The target is a SAM domain-containing protein from Meganyctiphanes norvegica.

Target sequence: MSSEGNTDHPTECLFDFLKGIGLHHLGDYFRVLGCTYTKDLKLLEPQELNTIQLVSRRKLEKCIEHVPMQYEAPPPESSLGEYLRWYGLQHLEGFLNTIGVFTVNDIAYLHEEDLCLLRPVPRRRLLAASKQH

Starting minibinder sequence: DPSDEGLSEKERIAKRMIEALDRRDMAEAERQAQAMLDNARAKHGNNPVVIARERKAIALSIEYNLKSFPPQ

Predicted complex (target, then binder):
């Protein structure tokens, strides 16, 4: 509905997007992978896309072709909590604290296996945001 | 399962735990949570402080998954 884009964090509901393009049947699959927002579909790996029935996959790929890849950076000097909320990961702070992540800079020291308790897409979202490069 | 190739034991346990949470199989999720803790003991020893921290990490990850992805 917003006439311009917007926003500083992912807000477009994946379910509404899928329903609008006739792909609601993929909702459960994307939920298992941890997709919450439409932009999360850009974080899928090729083998995850290849699991989708051929015509549904082609339709999906075309419909997200114009979705931006870029994440807008959070404000400089964001706290870990502010950073996580920016990326829709607000419930993750307690877990990250248990493995020694207390500031945004600490995220750079994570390895993927440290995050295996997360679903694939939130893991990729967290790590991609930290790398920016 | 071919999707499990290349995964460490910790990663395999985590995948099974998350899958159980998605289907509301809390008994299986709890079994995998215990397996995760046993894996931590095997790798890090039986230091009570470390094990308590691992238990908390596992519990908070379950809470995160249930809050962020409530079972259908």
């Amino acid at each position: 509905m917003s006439s311009e884009g917007n926003t500083d964090h992912p807000t477009e509901c994946l379910f509404d997007f899928l329903k609008g393009i006739g792909l609601h049947h993929l909702g459960d699959y994307f939920r298992v992978l941890g997709c919450t927002y439409t932009k999360d579909l850009k974080l899928l790996e090729p083998q995850e896309l290849n699991t989708i029935q051929l015509v549904s996959r082609r339709k999906l790929e075309k419909c997200i072709e114009h979705v931006p890849m870029q994440y807008e950076a959070p404000p400089p000097e964001s706290s870990l909590g502010e950073y996580l909320r920016w990326y829709g990961l607000q419930h993750l702070e307690g877990f990250l604290n248990t493995i020694g992540v207390f500031t945004v800079n600490d995220i750079a020291y994570l390895h993927e296996e440290d995050l295996c308790l997360l679903r694939p897409v939130p893991r990729r979202r967290l790590l991609a945001a930290s790398k920016q490069h | 399962d071919p999707s499990d190739e290349g995964l460490s034991e910790k990663e395999r346990i985590a995948k099974r735990m998350i899958e159980a949470l998605d289907r509301r199989d809390m008994a299986e999720a709890e079994r995998q949570a215990q397996a995760m803790l046993d894996n931590a003991r095997a790798k890090h020893g039986n230091n009570p402080v470390v094990i308590a921290r691992e238990r908390k990490a596992i519990a908070l990850s379950i809470e995160y998954n249930l809050k962020s992805f409530p079972p259908q």

All structures and binding outcomes here are computed predictions, with no experiments behind them.

## Design 1: L60S

The L60S variant was predicted to engage the target more strongly than the starting design. In binder helix 3, leucine had rested against target G94 and F95, while serine touched only F95. A hydrogen bond to the backbone of target L117 also passed from binder N65 to S61. The smaller side chain may have let the helix settle more favorably against the target. L60S was carried forward.

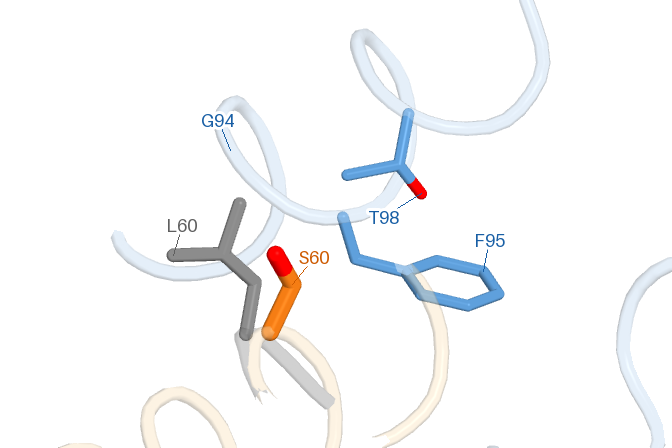
L60S beside target G94, F95 and T98, with the old side chain in gray, the new one in orange and target residues in blue. The close-ups each come from a single predicted structure, whose polar contacts are dashed; only those that persist from model to model count as bonds in the text.

## Design 2: D25F

D25F left the binder's predicted hold looser than that of the best design so far. This loop aspartate had no lasting contact with the target, whereas phenylalanine reached target V32, L33 and P120. The pose shifted, however, and binder K10 and A14 came away from target C116 and L117, respectively. The new hydrophobic contacts apparently did not repay that disruption.

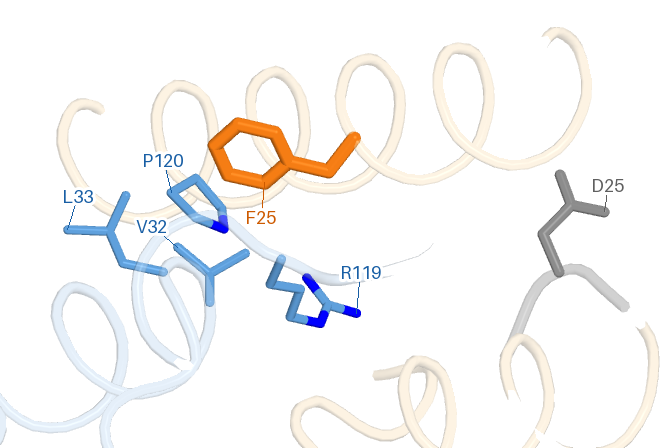
D25F near target V32, L33, R119 and P120, with the old binder laid onto the new pose.

## Design 3: I18T

Modeled next was I18T, which appeared to leave binding unaffected. Isoleucine and threonine both leaned on target R119 from binder helix 1, suggesting that a smaller, more polar branched residue could do the same job. Binder S61 lost its hydrogen bond to the target L117 backbone at no evident cost. The mutation was not kept.

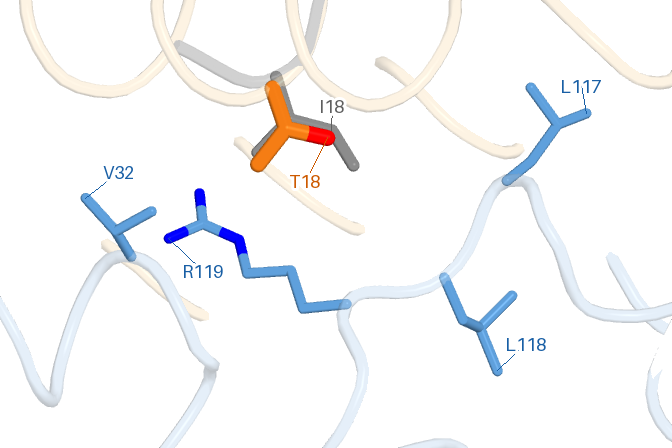
I18T with target V32, L117, L118 and R119.

## Design 4: D22W

The modeled complex suggested that D22W greatly loosened binding relative to L60S alone. From binder helix 1, aspartate had formed salt bridges with target R31 and R119. Tryptophan lay against target D28, R31 and V32 instead, and binder F69 lost its grip on target R31. A bulky neutral ring was probably a poor substitute for a compact negative charge beside these arginines.

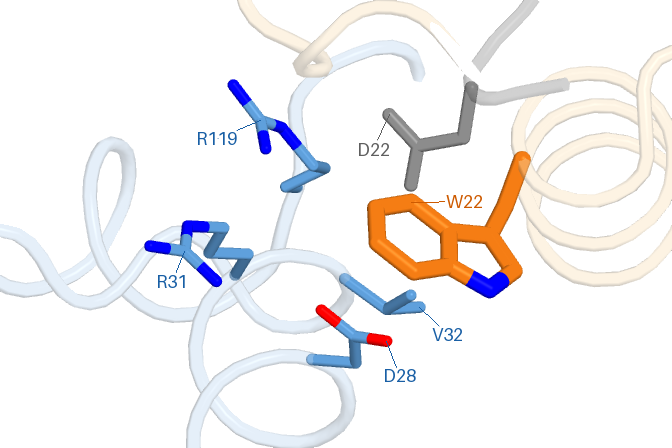
D22W among target D28, R31, V32 and R119.

## Design 5: D22I

With D22I, predicted engagement faded compared with the best design so far. Isoleucine touched target V32 and R119 but could not reproduce the aspartate's salt bridges. The penalty was milder than with tryptophan, which suggests that losing the charge was costly in itself and that bulk added to the cost.

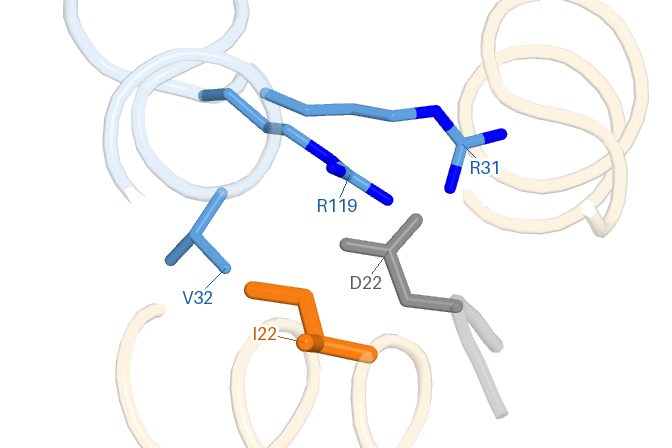
D22I next to target R31, V32 and R119.

## Design 6: F69M

F69M made the computed hold far looser than with L60S alone. In the binder's C-terminal loop, phenylalanine had nestled against target R31, G34, R119 and P122, with its backbone hydrogen-bonded to R31. Methionine only grazed target R119. Binder D22 and P70 also lost their polar links to target R31, so the flat ring may have organized this region in a way a flexible chain could not.

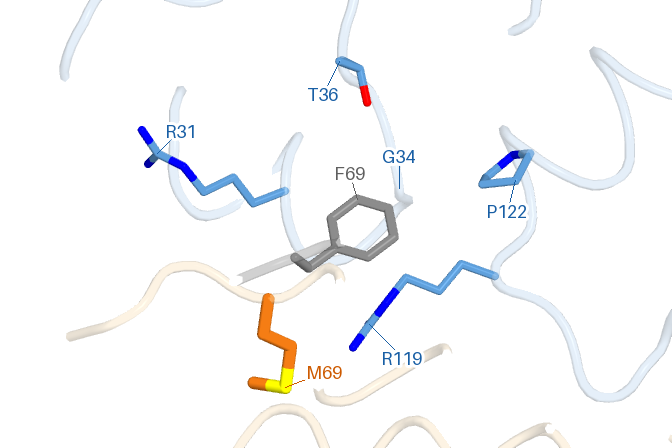
F69M with target R31, G34, T36, R119 and P122.

## Design 7: Y64L

When Y64L was modeled, it appeared to enhance binding over the best design so far. Tyrosine in binder helix 3 had contacted target H91, L92 and L118. Leucine kept L118 and picked up F95, plausibly a better fit to that hydrophobic patch.

Contacts moved elsewhere too. Binder S8 and K10 engaged target E113, while the D22 salt bridge and F69 backbone hydrogen bond to target R31 disappeared, so the gain may not have been purely local. Y64L was carried forward alongside L60S.

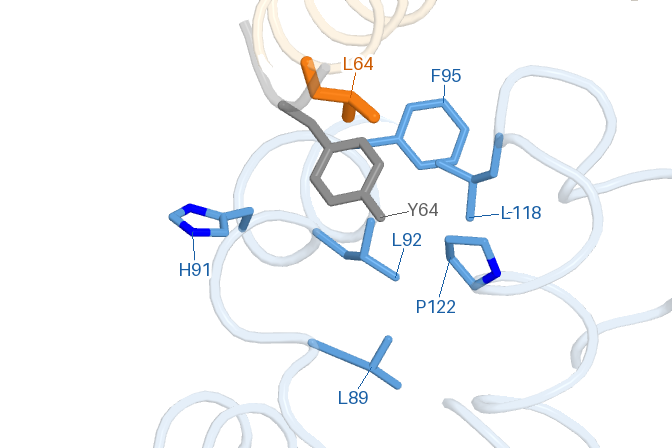
Y64L among target residues including H91, L92, F95 and L118.

## Design 8: D25F

Added to L60S/Y64L, D25F sharply loosened binding in the modeled complex. Phenylalanine again gave this otherwise unengaged loop position contacts with target V32, L33 and P120, and this time the binder adopted a different pose. In both backgrounds, reaching that patch seemed to come at the expense of a better overall placement.

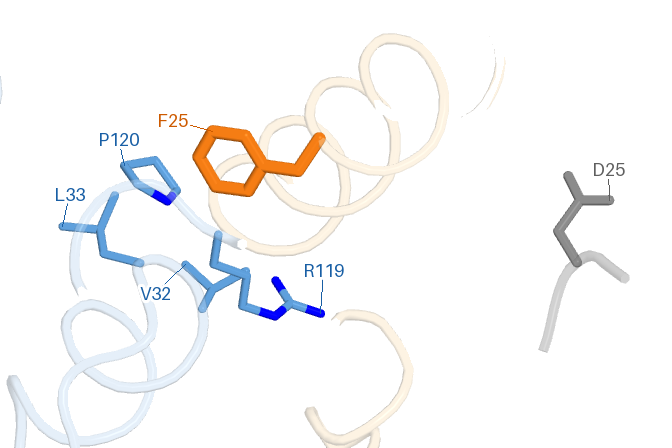
D25F and target V32, L33, R119 and P120, with the old binder superimposed on the new pose.

## Design 9: K10Y

The K10Y variant was expected to engage the target less well than L60S/Y64L. Lysine in binder helix 1 had lain along target E113 and C116, but tyrosine retained only C116. The hydrogen bond from binder S8 to target E113 went as well. A flexible, positive side chain probably suited this acidic neighborhood better, although the lysine had shown no salt bridge.

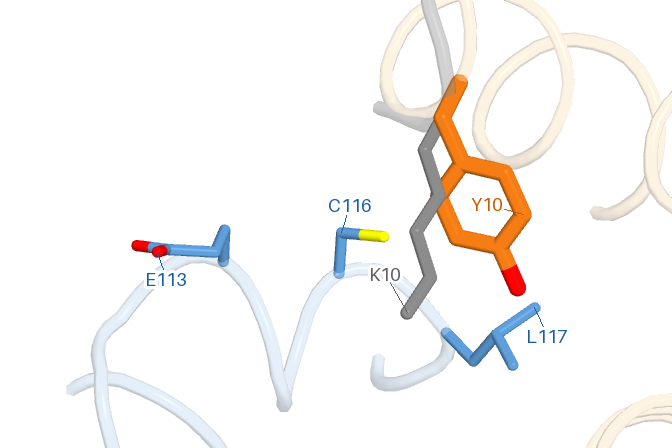
K10Y beside target E113, C116 and L117.

## Design 10: S61A

S61A left the predicted hold about where it was in the best design so far. Serine in binder helix 3 had touched target L117 and hydrogen-bonded to its backbone. Alanine gave up the bond but sat against both F95 and L117 of the target. Either the bond contributed little or the added nonpolar contact compensated for it. Serine was retained.

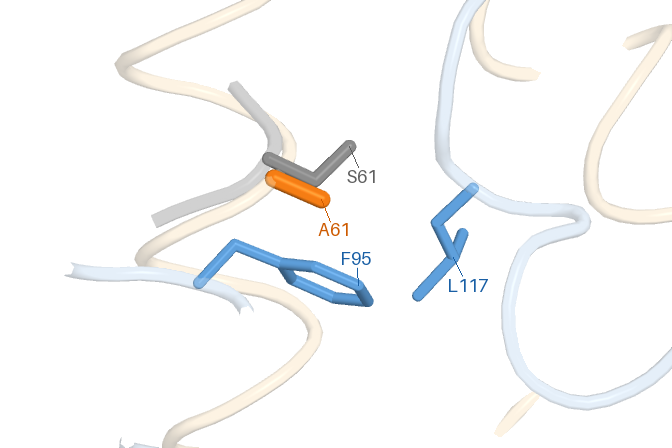
S61A against target F95 and L117.

## Design 11: P70E

The next mutation modeled, P70E, appeared to impair binding relative to L60S/Y64L. Neither residue made a persistent target contact from this loop position, so direct contacts do not explain the result. Neighboring binder F69 did leave target V32 for H91 and R119, and binder S68 lost its hydrogen bond to target R119. Proline's rigidity may have helped position the loop.

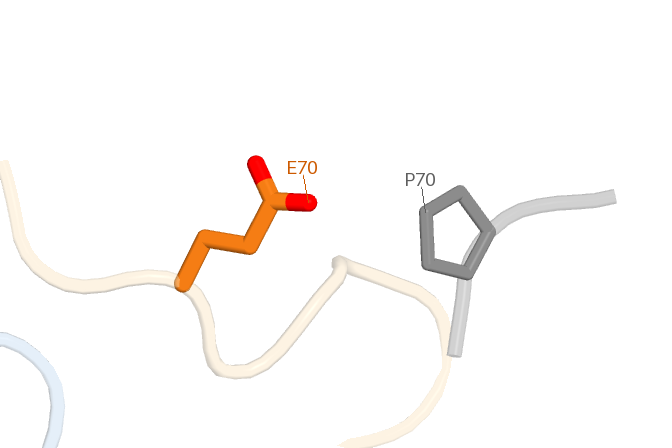
P70E with the old binder laid onto the new pose and no target residue close enough to draw.

## Design 12: K56A

The modeled complex suggested that K56A did not appreciably change binding versus the best design so far. Lysine in binder helix 3 had only brushed target T98, and alanine did likewise. Binder L64 lost contact with target L118 without an evident penalty. The long, charged side chain seemed dispensable, but removing it brought no gain and the mutation was not kept.

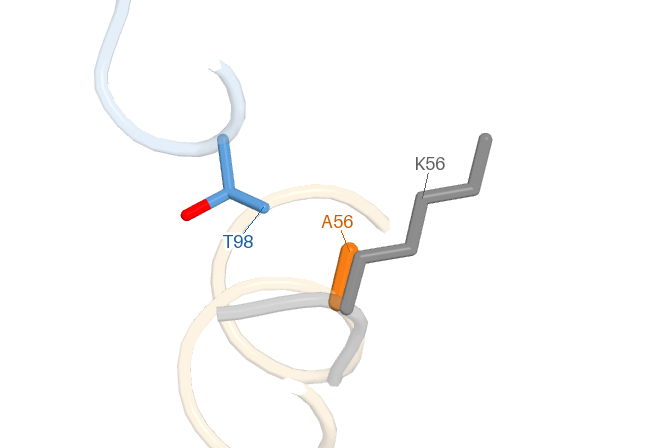
K56A near target T98.

## Design 13: S61M

Predicted engagement fell steeply with S61M compared with L60S/Y64L. Methionine contacted target F95, L117 and L118 but lacked serine's hydrogen bond to the L117 backbone. Alanine had lost that bond harmlessly, so size is the likelier cause. Binder L64 moved off target F95 and onto H91, as though methionine had crowded it out.

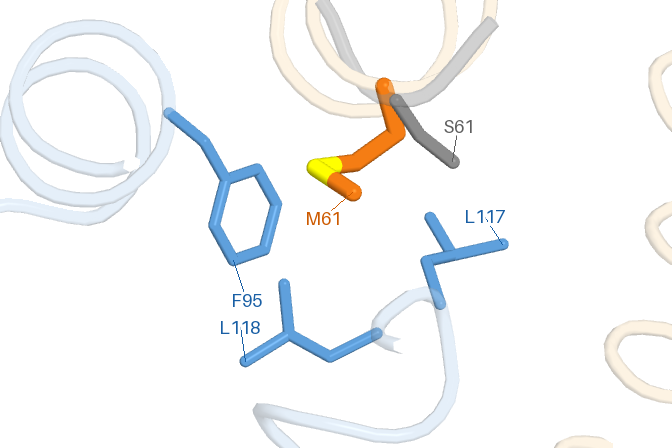
S61M with target F95, L117 and L118.

## Design 14: D22E

D22E left the computed hold weaker than in the best design so far. Aspartate had formed a salt bridge with target R119, whereas glutamate rested on target V32 without making that bridge. The backbone hydrogen bond from binder N65 to target R119 also vanished. Negative charge alone was apparently insufficient, perhaps because the extra methylene misplaced the carboxylate.

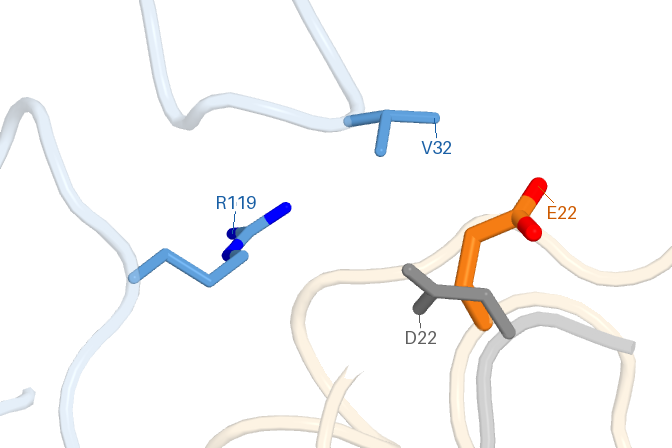
D22E beside target V32 and R119.

## Design 15: D22K

Modeling D22K indicated severely impaired binding relative to L60S/Y64L. Like glutamate, lysine traded the salt bridge with target R119 for contact with target V32. Binder L64 also lost touch with target F95 and L118. Putting a positive charge near the target's arginines plausibly added repulsion, which would explain why lysine fared worse than glutamate.

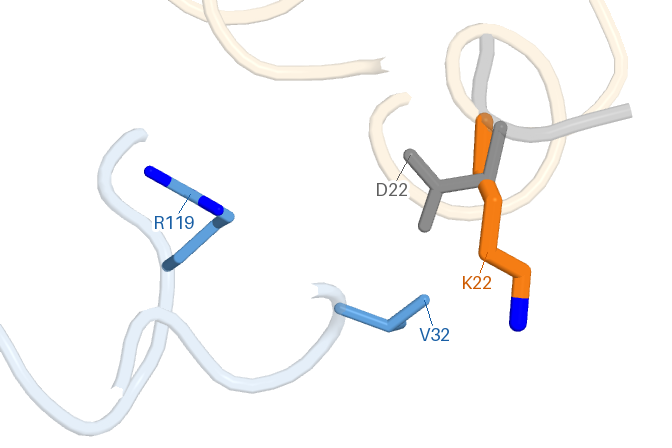
D22K beside target V32 and R119.

## Design 16: S68G

According to the modeled complex, S68G loosened binding versus the best design so far. Serine at the end of binder helix 3 had hydrogen-bonded to target R119, while glycine merely skimmed target R31. Binder L64 slid from target F95 and L118 to H91. Both the missing hydroxyl and glycine's tendency to fray helices could have contributed.

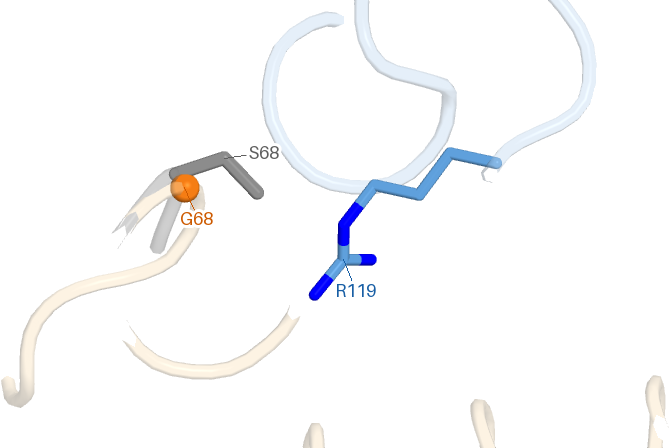
S68G next to target R119.

## Design 17: L64V

The L64V variant's predicted engagement dropped below that of L60S/Y64L. Leucine had been seated on target F95 and L118, but valine made only glancing contact with target H91, L92 and L118. Binder S68 also lost its hydrogen bond to target R119. Since leucine outperformed both the larger tyrosine and the shorter valine, this site seemed to select for reach and shape.

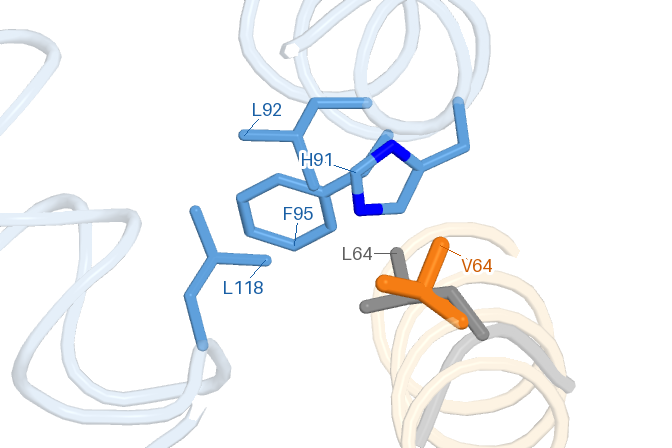
L64V among target H91, L92, F95 and L118.

## Design 18: S8I

S8I loosened the binder's expected hold compared with the best design so far. From the loop before binder helix 1, serine had hydrogen-bonded to target E113, whereas isoleucine found no stable partner. Salt bridges appeared from binder E11 to target R123 and from binder K43 to target E113, but binder I18 left target L117. The new charge pairs apparently did not offset the losses.

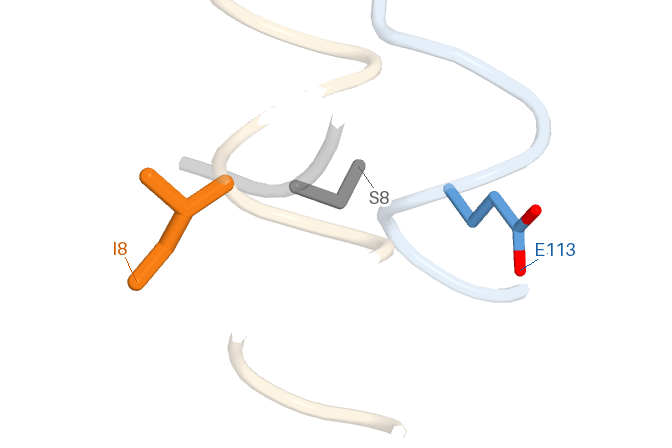
S8I near target E113.

## The best design and what the predictions favor

The best design overall was L60S/Y64L, with a confidently modeled interface and far better predicted binding than the start.

Final sequence: DPSDEGLSEKERIAKRMIEALDRRDMAEAERQAQAMLDNARAKHGNNPVVIARERKAIASSIELNLKSFPPQ

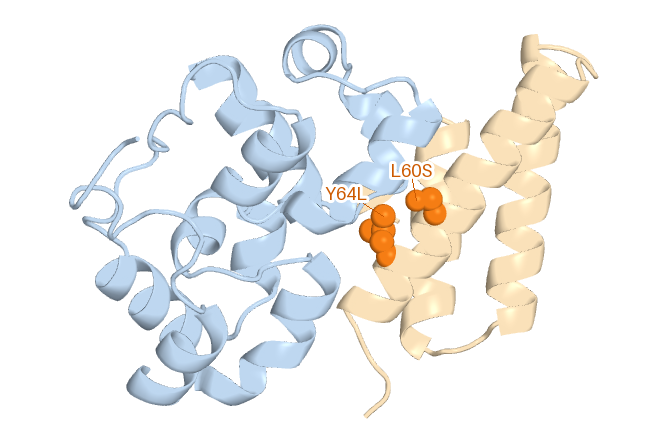
The whole final complex, with the target in pale blue, the binder in pale orange and the side chains changed by L60S and Y64L as orange spheres.

The predictions favor a binder whose helix 3 fits closely against the hydrophobic surface of target F95, L117 and L118. On the binder, that means serine over leucine at position 60, a small residue such as serine or alanine at 61, and leucine over tyrosine or valine at 64.

Around that center, they favor well-placed polar partners. Target R119 is best served by binder D22, which outperformed every replacement tried, together with hydrogen bonds from binder N65 and S68. Target E113 suits binder S8 and K10. In the binder's C-terminal loop, the aromatic F69 near target R31 and the rigid P70 are worth keeping, while the binder tolerated threonine at 18 and alanine at 56.

The predictions argue against bulk at binder position 61, a change of charge or length at 22, glycine at 68, and phenylalanine at 25. Above all, they discourage adding hydrophobic contacts that displace the ones the interface already has.